Minibinder designs against ribonuclease VapC

An arginine on a strand, with a glutamate just before it, was the most distinctive residue of this site on ribonuclease VapC from Gemmatimonadota. Nearby lay small nonpolar side chains and further acidic residues. The 85-residue starting binder met this surface mainly through its fourth helix.

Target sequence: MIVYAESSAVLAWLLGEARGDEVAQALGGAERIVASDLTLVECERVLIRAWSSGLLSEAARADQGAHLSRAAARWTILTLDEAVTERARRPFPLEPVRTLDALHLACALVARSAAPDVAVLSLDQHVLENATRLGFEVLP

Starting binder: MNTDDLERALARALRRLARLGSLAVTEAQARREFRAVYRRFRERFSIDEFREAVDRVANPPGASGLAQRLGLFAWAFLRDEERRQ

A model of the two together, with the target as the first chain:
């Protein structure tokens, strides 16, 4: 099974947050993990914010960033190219959709054009509801 | 293991598909190209070695979005071939 990992899931896994173990199991069971440049940016921005607000030391921020980088080295990381951005400019089944969520859903659709059994892994309920309406299997 | 010939053949297949344009490449076109590469090299390399070669060719640092998508087509093709075995 090929899995598109949306940022909320990746963060829960990376930071050991609630439901992070369920996400870890879904990631471990995937034959291939797909994410996007947006995923990596969002995760790094969260780490930076945690450091600047005093919740993480500089060393902890760097360690978590390195952890993400090592894991992502084995993933397919989609860029936000024309195929993605053109699709994100169109409506989704359950509007309104936030811009970042539209980009994630567009990335998932682009991944599915290559592999029809792509599942969407997310902890964001609105992302999951749209993915279900678009015909994706959803995880966790 | 010497995978240079396989990687060169994969790169040529990706280049041919890329000339069609990002929005014009179809699953059928991609499958035809990768099946031709697979048939040529299947007796020399395992499915896992094909997967590694696809990753090196389609997903290097700085790879274009089209290359990454074509890499997913190749990955899906190889999964289907593995399931037939």
């Amino acid at each position: 099974m090929i899995v598109y990992a949306e940022s909320s899931a990746v963060l829960a896994w990376l930071l050991g947050e609630a439901r992070g173990d369920e996400v870890a199991q879904a990631l471990g069971g995937a034959e291939r993990i797909v994410a996007s440049d947006l995923t990596l940016v969002e995760c790094e921005r969260v780490l930076i914010r945690a450091w600047s607000s005093g919740l993480l030391s500089e060393a902890a921020r760097a360690d978590q960033g390195a952890h993400l980088s090592r894991a992502a080295a084995r993933w397919t990381i989609l860029t936000l190219d024309e195929a993605v951005t053109e699709r994100a400019r169109r409506p989704f089944p359950l509007e309104p959709v936030r811009t970042l969520d539209a980009l994630h859903l567009a990335c998932a659709l682009v991944a599915r054009s290559a592999a029809p059994d792509v599942a969407v892994l997310s902890l964001d309920q609105h992302v999951l509801e749209n993915a279900t309406r678009l015909g994706f299997e959803v995880l966790p | 293991m010497n995978t240079d010939d396989l990687e060169r053949a994969l790169a040529r297949a990706l280049r041919r598909l890329a000339r069609l344009g990002s929005l014009a490449v179809t699953e059928a076109q991609a499958r035809r190209e990768f099946r031709a590469v697979y048939r040529r090299f299947r007796e020399r390399f395992s499915i896992d070695e094909f997967r590694e070669a696809v990753d090196r060719v389609a997903n290097p640092p700085g790879a274009s979005g089209l290359a990454q998508r074509l890499g997913l087509f190749a990955w899906a093709f190889l999964r289907d071939e593995e399931r037939r075995q």

All structures were predicted, and every effect on binding was a computational judgment of the modelled interface, not a measurement. Each design was made from the best one so far, the parent, and compared with it. Residues belong to the binder unless marked as the target's.

Design 1. E27S replaced a helix 2 glutamate that had no steady contact with the target. The modelled interface improved, and the replacement was kept. S27 only grazed target S113, while Q68 and R69 gained packing on target I77 and L78, and G65 lost a backbone hydrogen bond to target T79. The smaller, uncharged side chain may have let the binder settle differently.

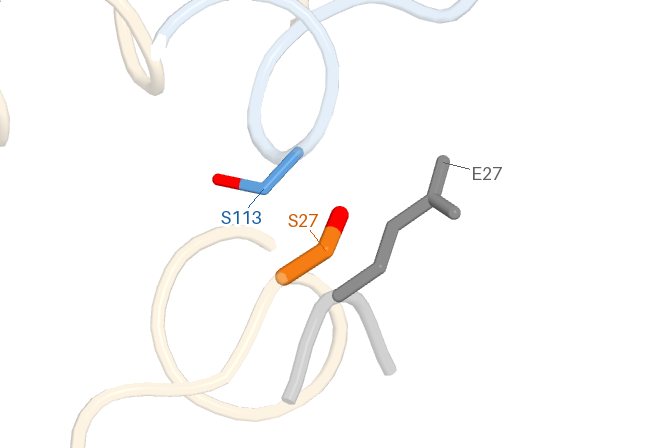
E27S beside target S113, with the old side chain in gray, the new one in orange and target residues in blue. In every panel, a dashed line is a polar contact in that particular model; the discussion ignores those that don't recur across predictions.

Design 2. S22A removed the hydroxyl from a loop serine that brushed target D81 and A83. Predicted affinity was essentially unchanged, so the parent stayed. A22 made no lasting contact, L23 left target E82 and A83, and Q68 shifted toward target L78 and T79. The hydroxyl apparently mattered little.

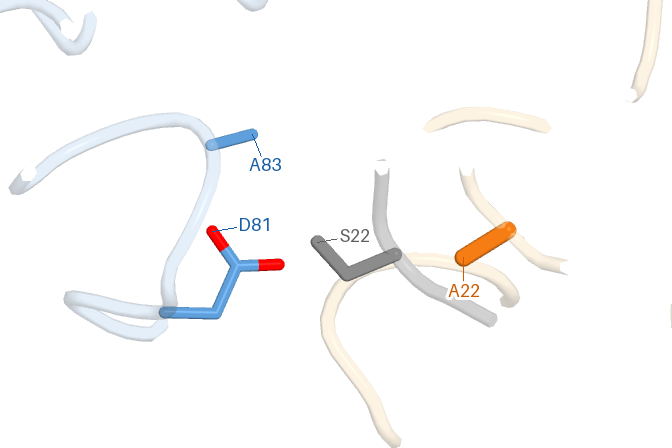
S22A with target D81 and A83.

Design 3. G65Y put a large ring on helix 4, where glycine had lightly touched target T79. The replacement was expected to reduce affinity and was dropped. No reliable binding pose emerged, so its contacts could not be read. Tyrosine may have been too bulky for such a close approach.

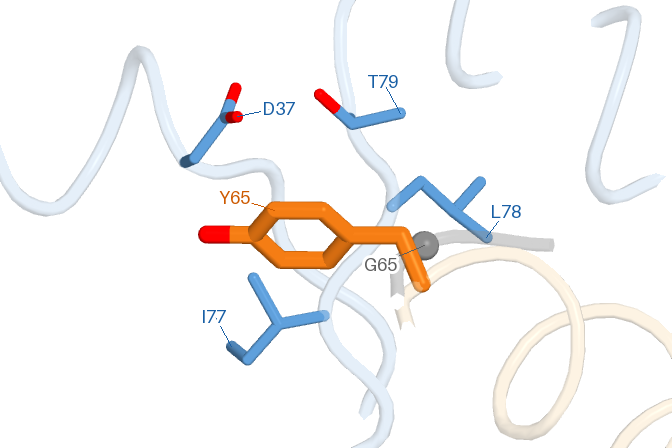
G65Y with target D37, I77, L78 and T79.

Design 4. D48A+D55E changed two helix 3 aspartates: D48 had no regular target contact, and D55 formed a salt bridge with target R32. The pair was predicted to boost binding and was carried forward. A48 stayed clear of the target and E55 kept the bridge, while S22 gained packing on target D81 and R79 lost it on target I2. Glutamate's longer reach may have suited the arginine, but the two replacements' effects could not be separated.

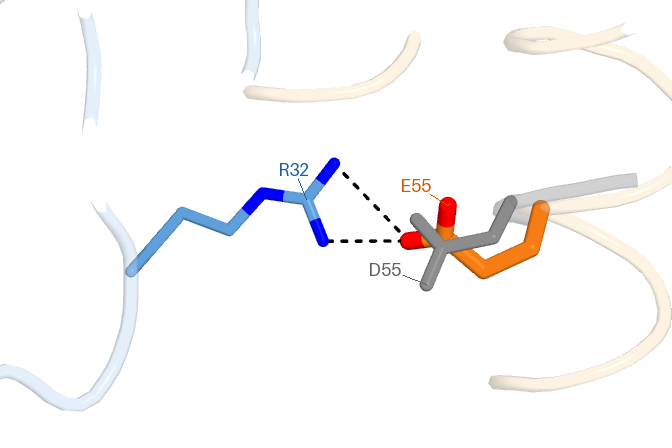
D55E with target R32.

Design 5. A30M lengthened a helix 2 alanine that had not engaged the target. Predicted affinity was much higher, and this became the parent. M30 packed on target A114, probably covering nonpolar surface that alanine could not reach. Q68 also gained a hydrogen bond to the backbone of target T79, while S22 lost contacts with target D81 and A83.

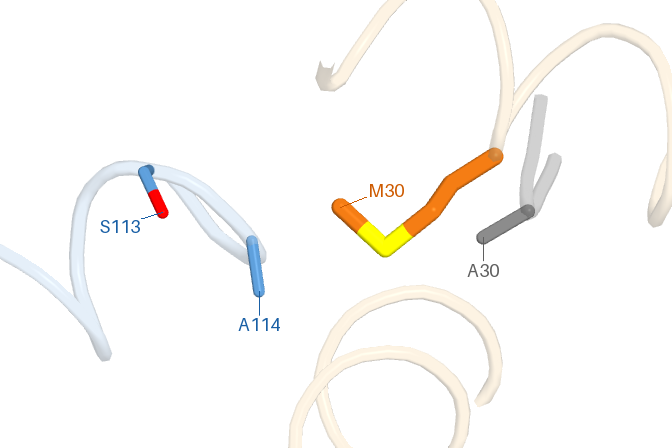
A30M with target S113 and A114.

Design 6. E55Q+A63M altered the salt bridge partner of target R32 and a loop alanine that skimmed target T79. The modelled interface deteriorated sharply, and both were discarded. Q55 made only glancing contact with the arginine, and M63 touched the threonine no more than alanine had. The lost charge pairing was a likely cause, though methionine may have contributed.

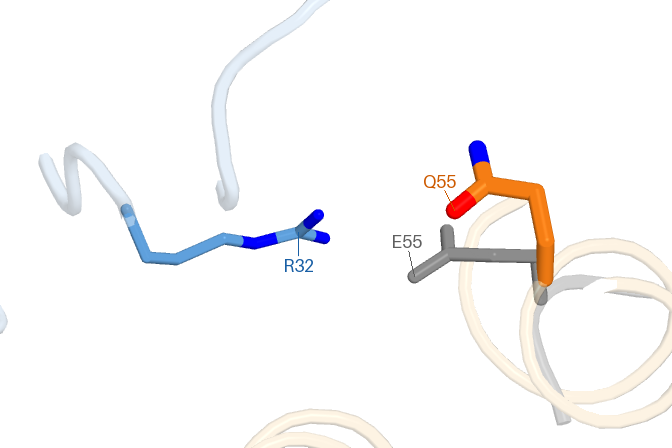
E55Q with target R32.

Design 7. W75Q replaced a helix 4 tryptophan that lay against target I2, E31 and R32. This design was expected to be a weaker binder and was set aside. Q75 packed on and hydrogen-bonded to the arginine but lost the other two residues. A hydrogen bond seemed a poor exchange for a broad ring covering isoleucine and the aliphatic parts of the charged side chains.

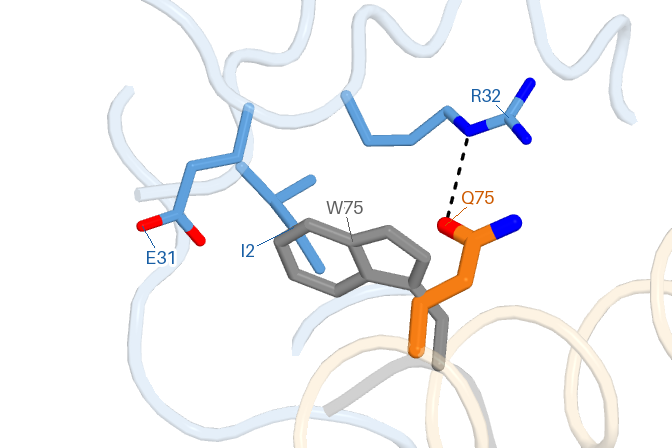
W75Q with target I2, E31 and R32.

Design 8. S22D introduced a charge where the loop serine just reached target D81 and A83. Predicted affinity was lower, and the parent was retained. D22 sat close to target D81. Since alanine had been tolerated here, repulsion between the carboxylates was a likelier explanation than loss of the hydroxyl.

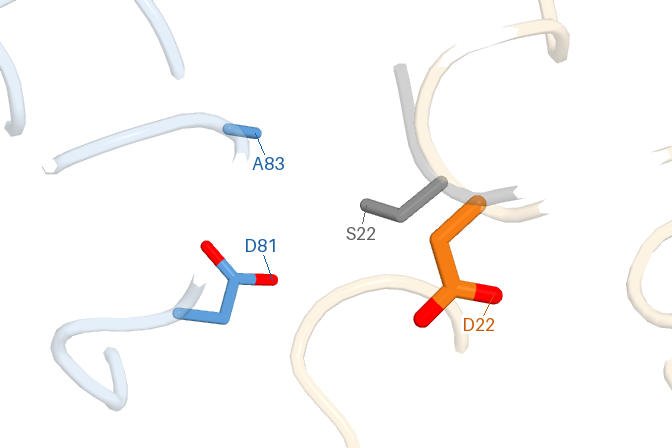
S22D with target D81 and A83.

Design 9. M30E+E55D changed the methionine resting on target A114 and shortened the acid paired with target R32. The combination was predicted to diminish binding greatly and was not kept. E30 found no steady contact, whereas D55 preserved the bridge. Lost nonpolar packing at position 30 was the more plausible cause, although this design did not isolate it. A new salt bridge from R69 to target D81 did not compensate.

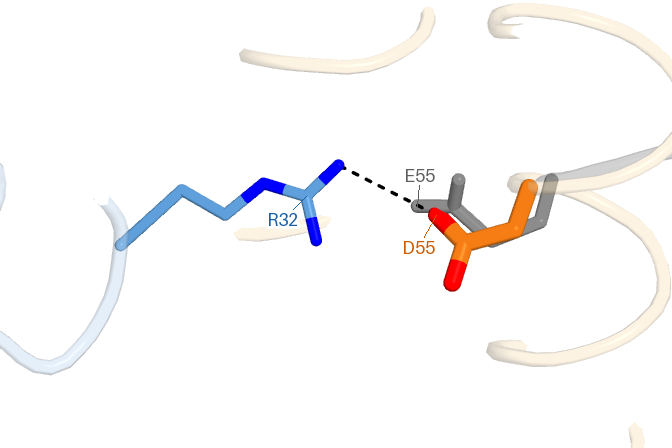
E55D with target R32.

Design 10. R79F replaced a helix 4 arginine that formed salt bridges with target E31 and D117. The modelled interface deteriorated, so arginine stayed. F79 packed on the glutamate but could pair with neither charge, and W75 lost its packing on target I2 and E31. This acidic patch appeared to prefer a positive partner to a ring.

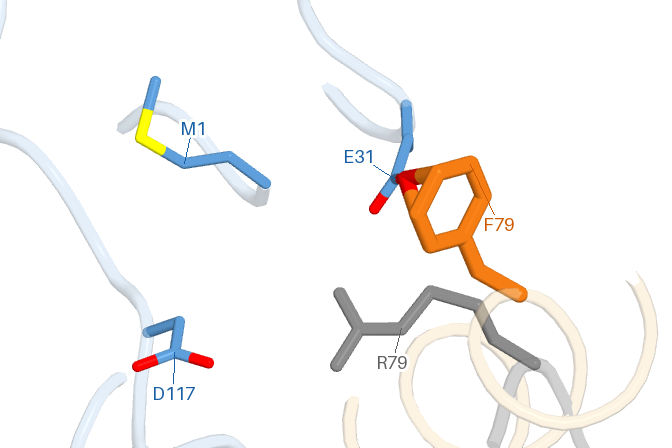
R79F with target M1, E31 and D117.

Design 11. E55Q+R79Y changed the residues bridging to target R32 and to target E31 and D117, respectively. Affinity was expected to fall steeply, and the pair was rejected. Q55 hydrogen-bonded to the arginine and Y79 packed on the glutamate, while R83 also lost its salt bridge to target E31. Neutral contacts probably could not replace the charge pairs, though each replacement's share was unknown.

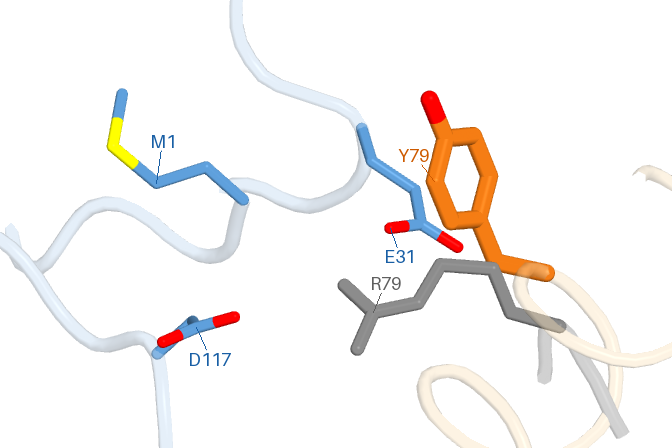
R79Y with target M1, E31 and D117.

Design 12. Q29D+W75F changed a helix 2 glutamine with no stable target contact and the tryptophan covering target I2, E31 and R32. The result was expected to be a stronger binder and became the parent. D29 remained off the target, and F75 packed on the same residues as tryptophan. The smaller ring evidently sufficed, but the contacts did not explain the gain or show which replacement produced it.

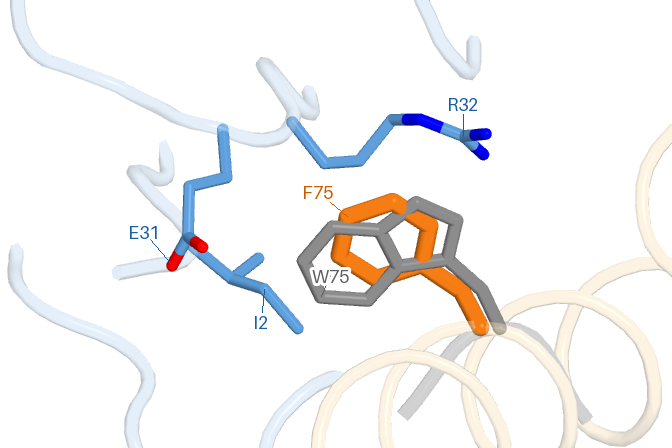
W75F with target I2, E31 and R32.

Design 13. G65A added a methyl group where glycine lightly met target T79 and D81. This was predicted to diminish binding, and glycine was retained. A65 packed on both residues, but L23 lost target A83. Together with the tyrosine result, this suggested that even a small side chain here disturbed the binder's seating.

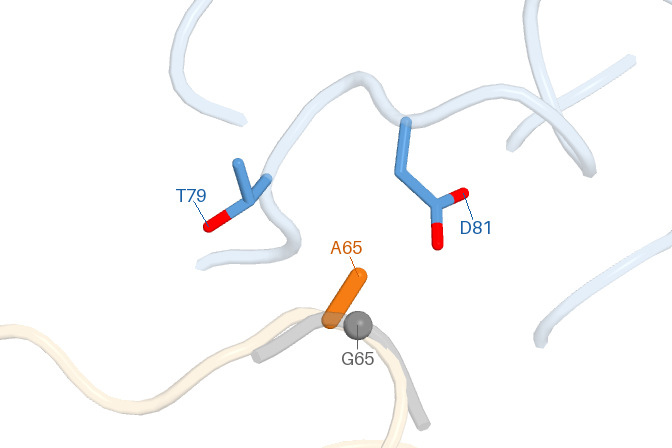
G65A with target T79 and D81.

Design 14. M30S put a short polar residue in place of the methionine on target A114. Predicted affinity was far lower, so methionine stayed. S30 made no persistent contact, and F73 also lost that alanine. New polar contacts from S22, S27 and R69 did not make up for this, supporting the inference that position 30 needed nonpolar reach.

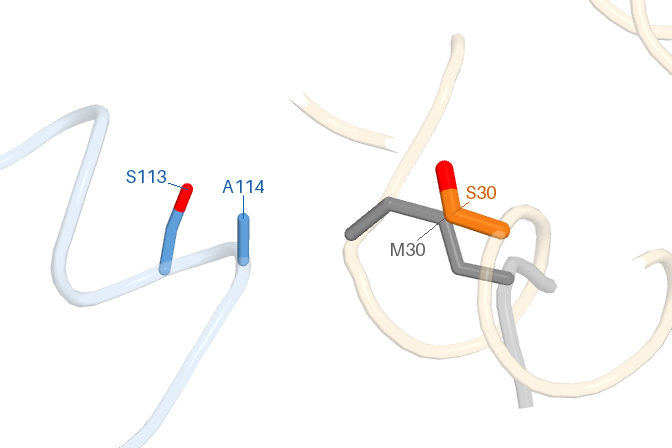
M30S with target S113 and A114.

Design 15. R39E+F75D changed a helix 2 arginine that made no steady target contact and the ring lying on target I2, E31 and R32. The modelled interface deteriorated severely, and neither was adopted. E39 stayed away from the target, and D75 traded the ring's packing for a salt bridge with target R32. L72 lost target V34, and R79 lost its bridge to target D117. Removing the ring probably hurt, as in design 7, but R39E may have added to the cost.

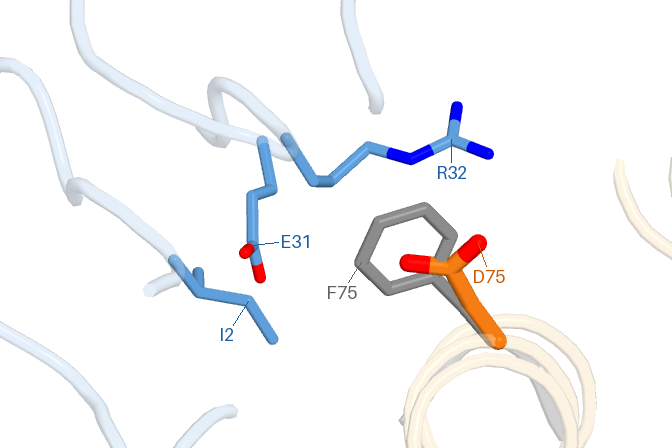
F75D with target I2, E31 and R32.

Design 16. A63S+L72V altered the loop alanine grazing target T79 and a helix 4 leucine packed on target V34 and A111. The pair was expected to reduce affinity and was dropped. S63 had no steady contact, V72 packed instead on target T76 and A114, and F75 lost target I2 and E31. Valine may have been too short for the leucine's nonpolar spot, though it was not tested alone.

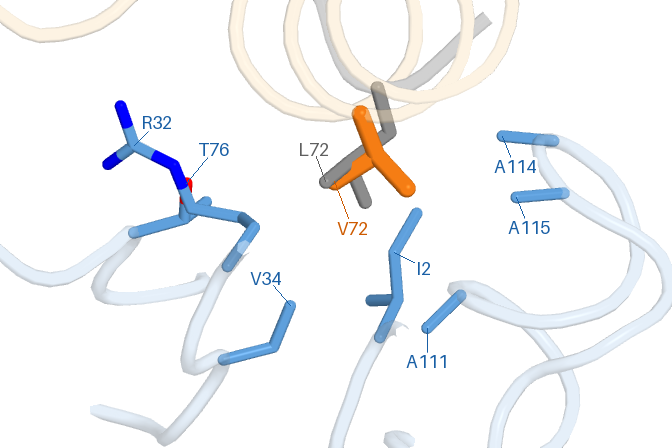
L72V with target V34, T76, A111, A114 and neighboring residues.

Design 17. E55K reversed the charge of the residue paired with target R32. Predicted affinity was lower, and the parent stood. K55 made no lasting target contact, consistent with a positive side chain being unable to pair with arginine.

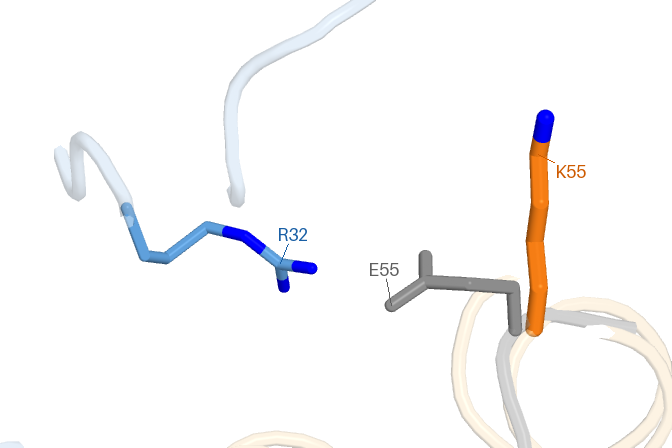
E55K with target R32.

Design 18. E55Y exchanged the glutamate bridging to target R32 for an aromatic residue. This design was expected to be a weaker binder and was not kept. Y55 only brushed target A73, and the ring apparently offered nothing to replace the salt bridge.

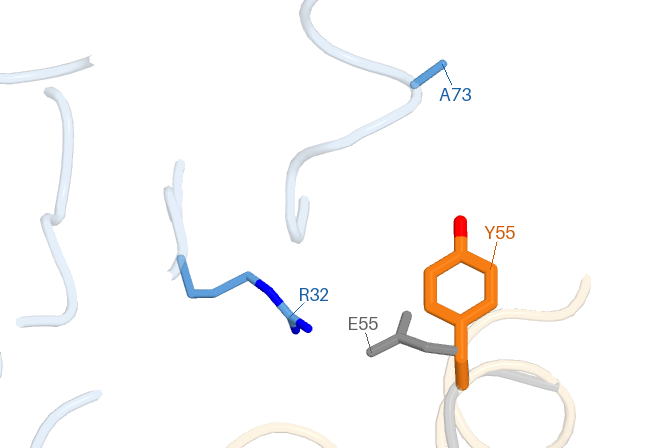
E55Y with target R32 and A73.

The best overall was design 12, carrying E27S+Q29D+A30M+D48A+D55E+W75F. Its interface was modelled with confidence, and its predicted affinity was much higher than that of the starting binder.

Final binder: MNTDDLERALARALRRLARLGSLAVTSADMRREFRAVYRRFRERFSIAEFREAVERVANPPGASGLAQRLGLFAFAFLRDEERRQ

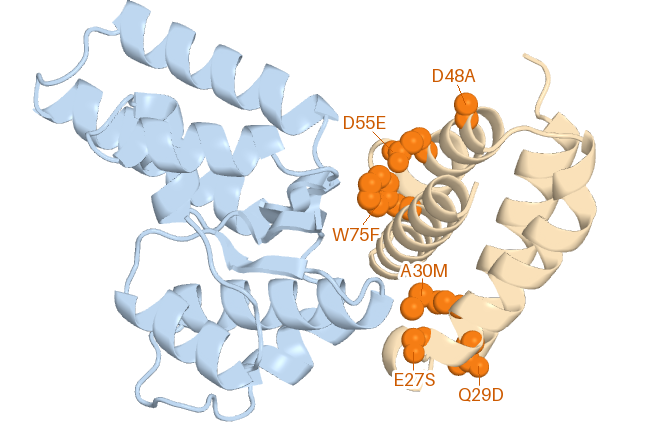
The final complex, with the target in pale blue, the binder in pale orange and side chains that differ from the start as orange spheres.

The predictions favored nonpolar packing flanked by matched charges. Position 30 needed a long nonpolar side chain, here methionine, on target A114, and position 75 an aromatic ring across target I2, E31 and R32. Leucine at 72 covered target V34 and A111, although the evidence for it came from a paired replacement. The preferred charges were an acid at 55 for target R32 and arginine at 79 for target E31 and D117. L23, Q68, R69, F73 and R83 also carried the interface but were never varied.

The predictions argued against side chains at glycine 65, an acid at 22 beside target D81, short or polar residues at 30, and giving up the charges at 55 and 79. They also disfavored trading the ring at 75 for a polar group, even one that made a new hydrogen bond or salt bridge.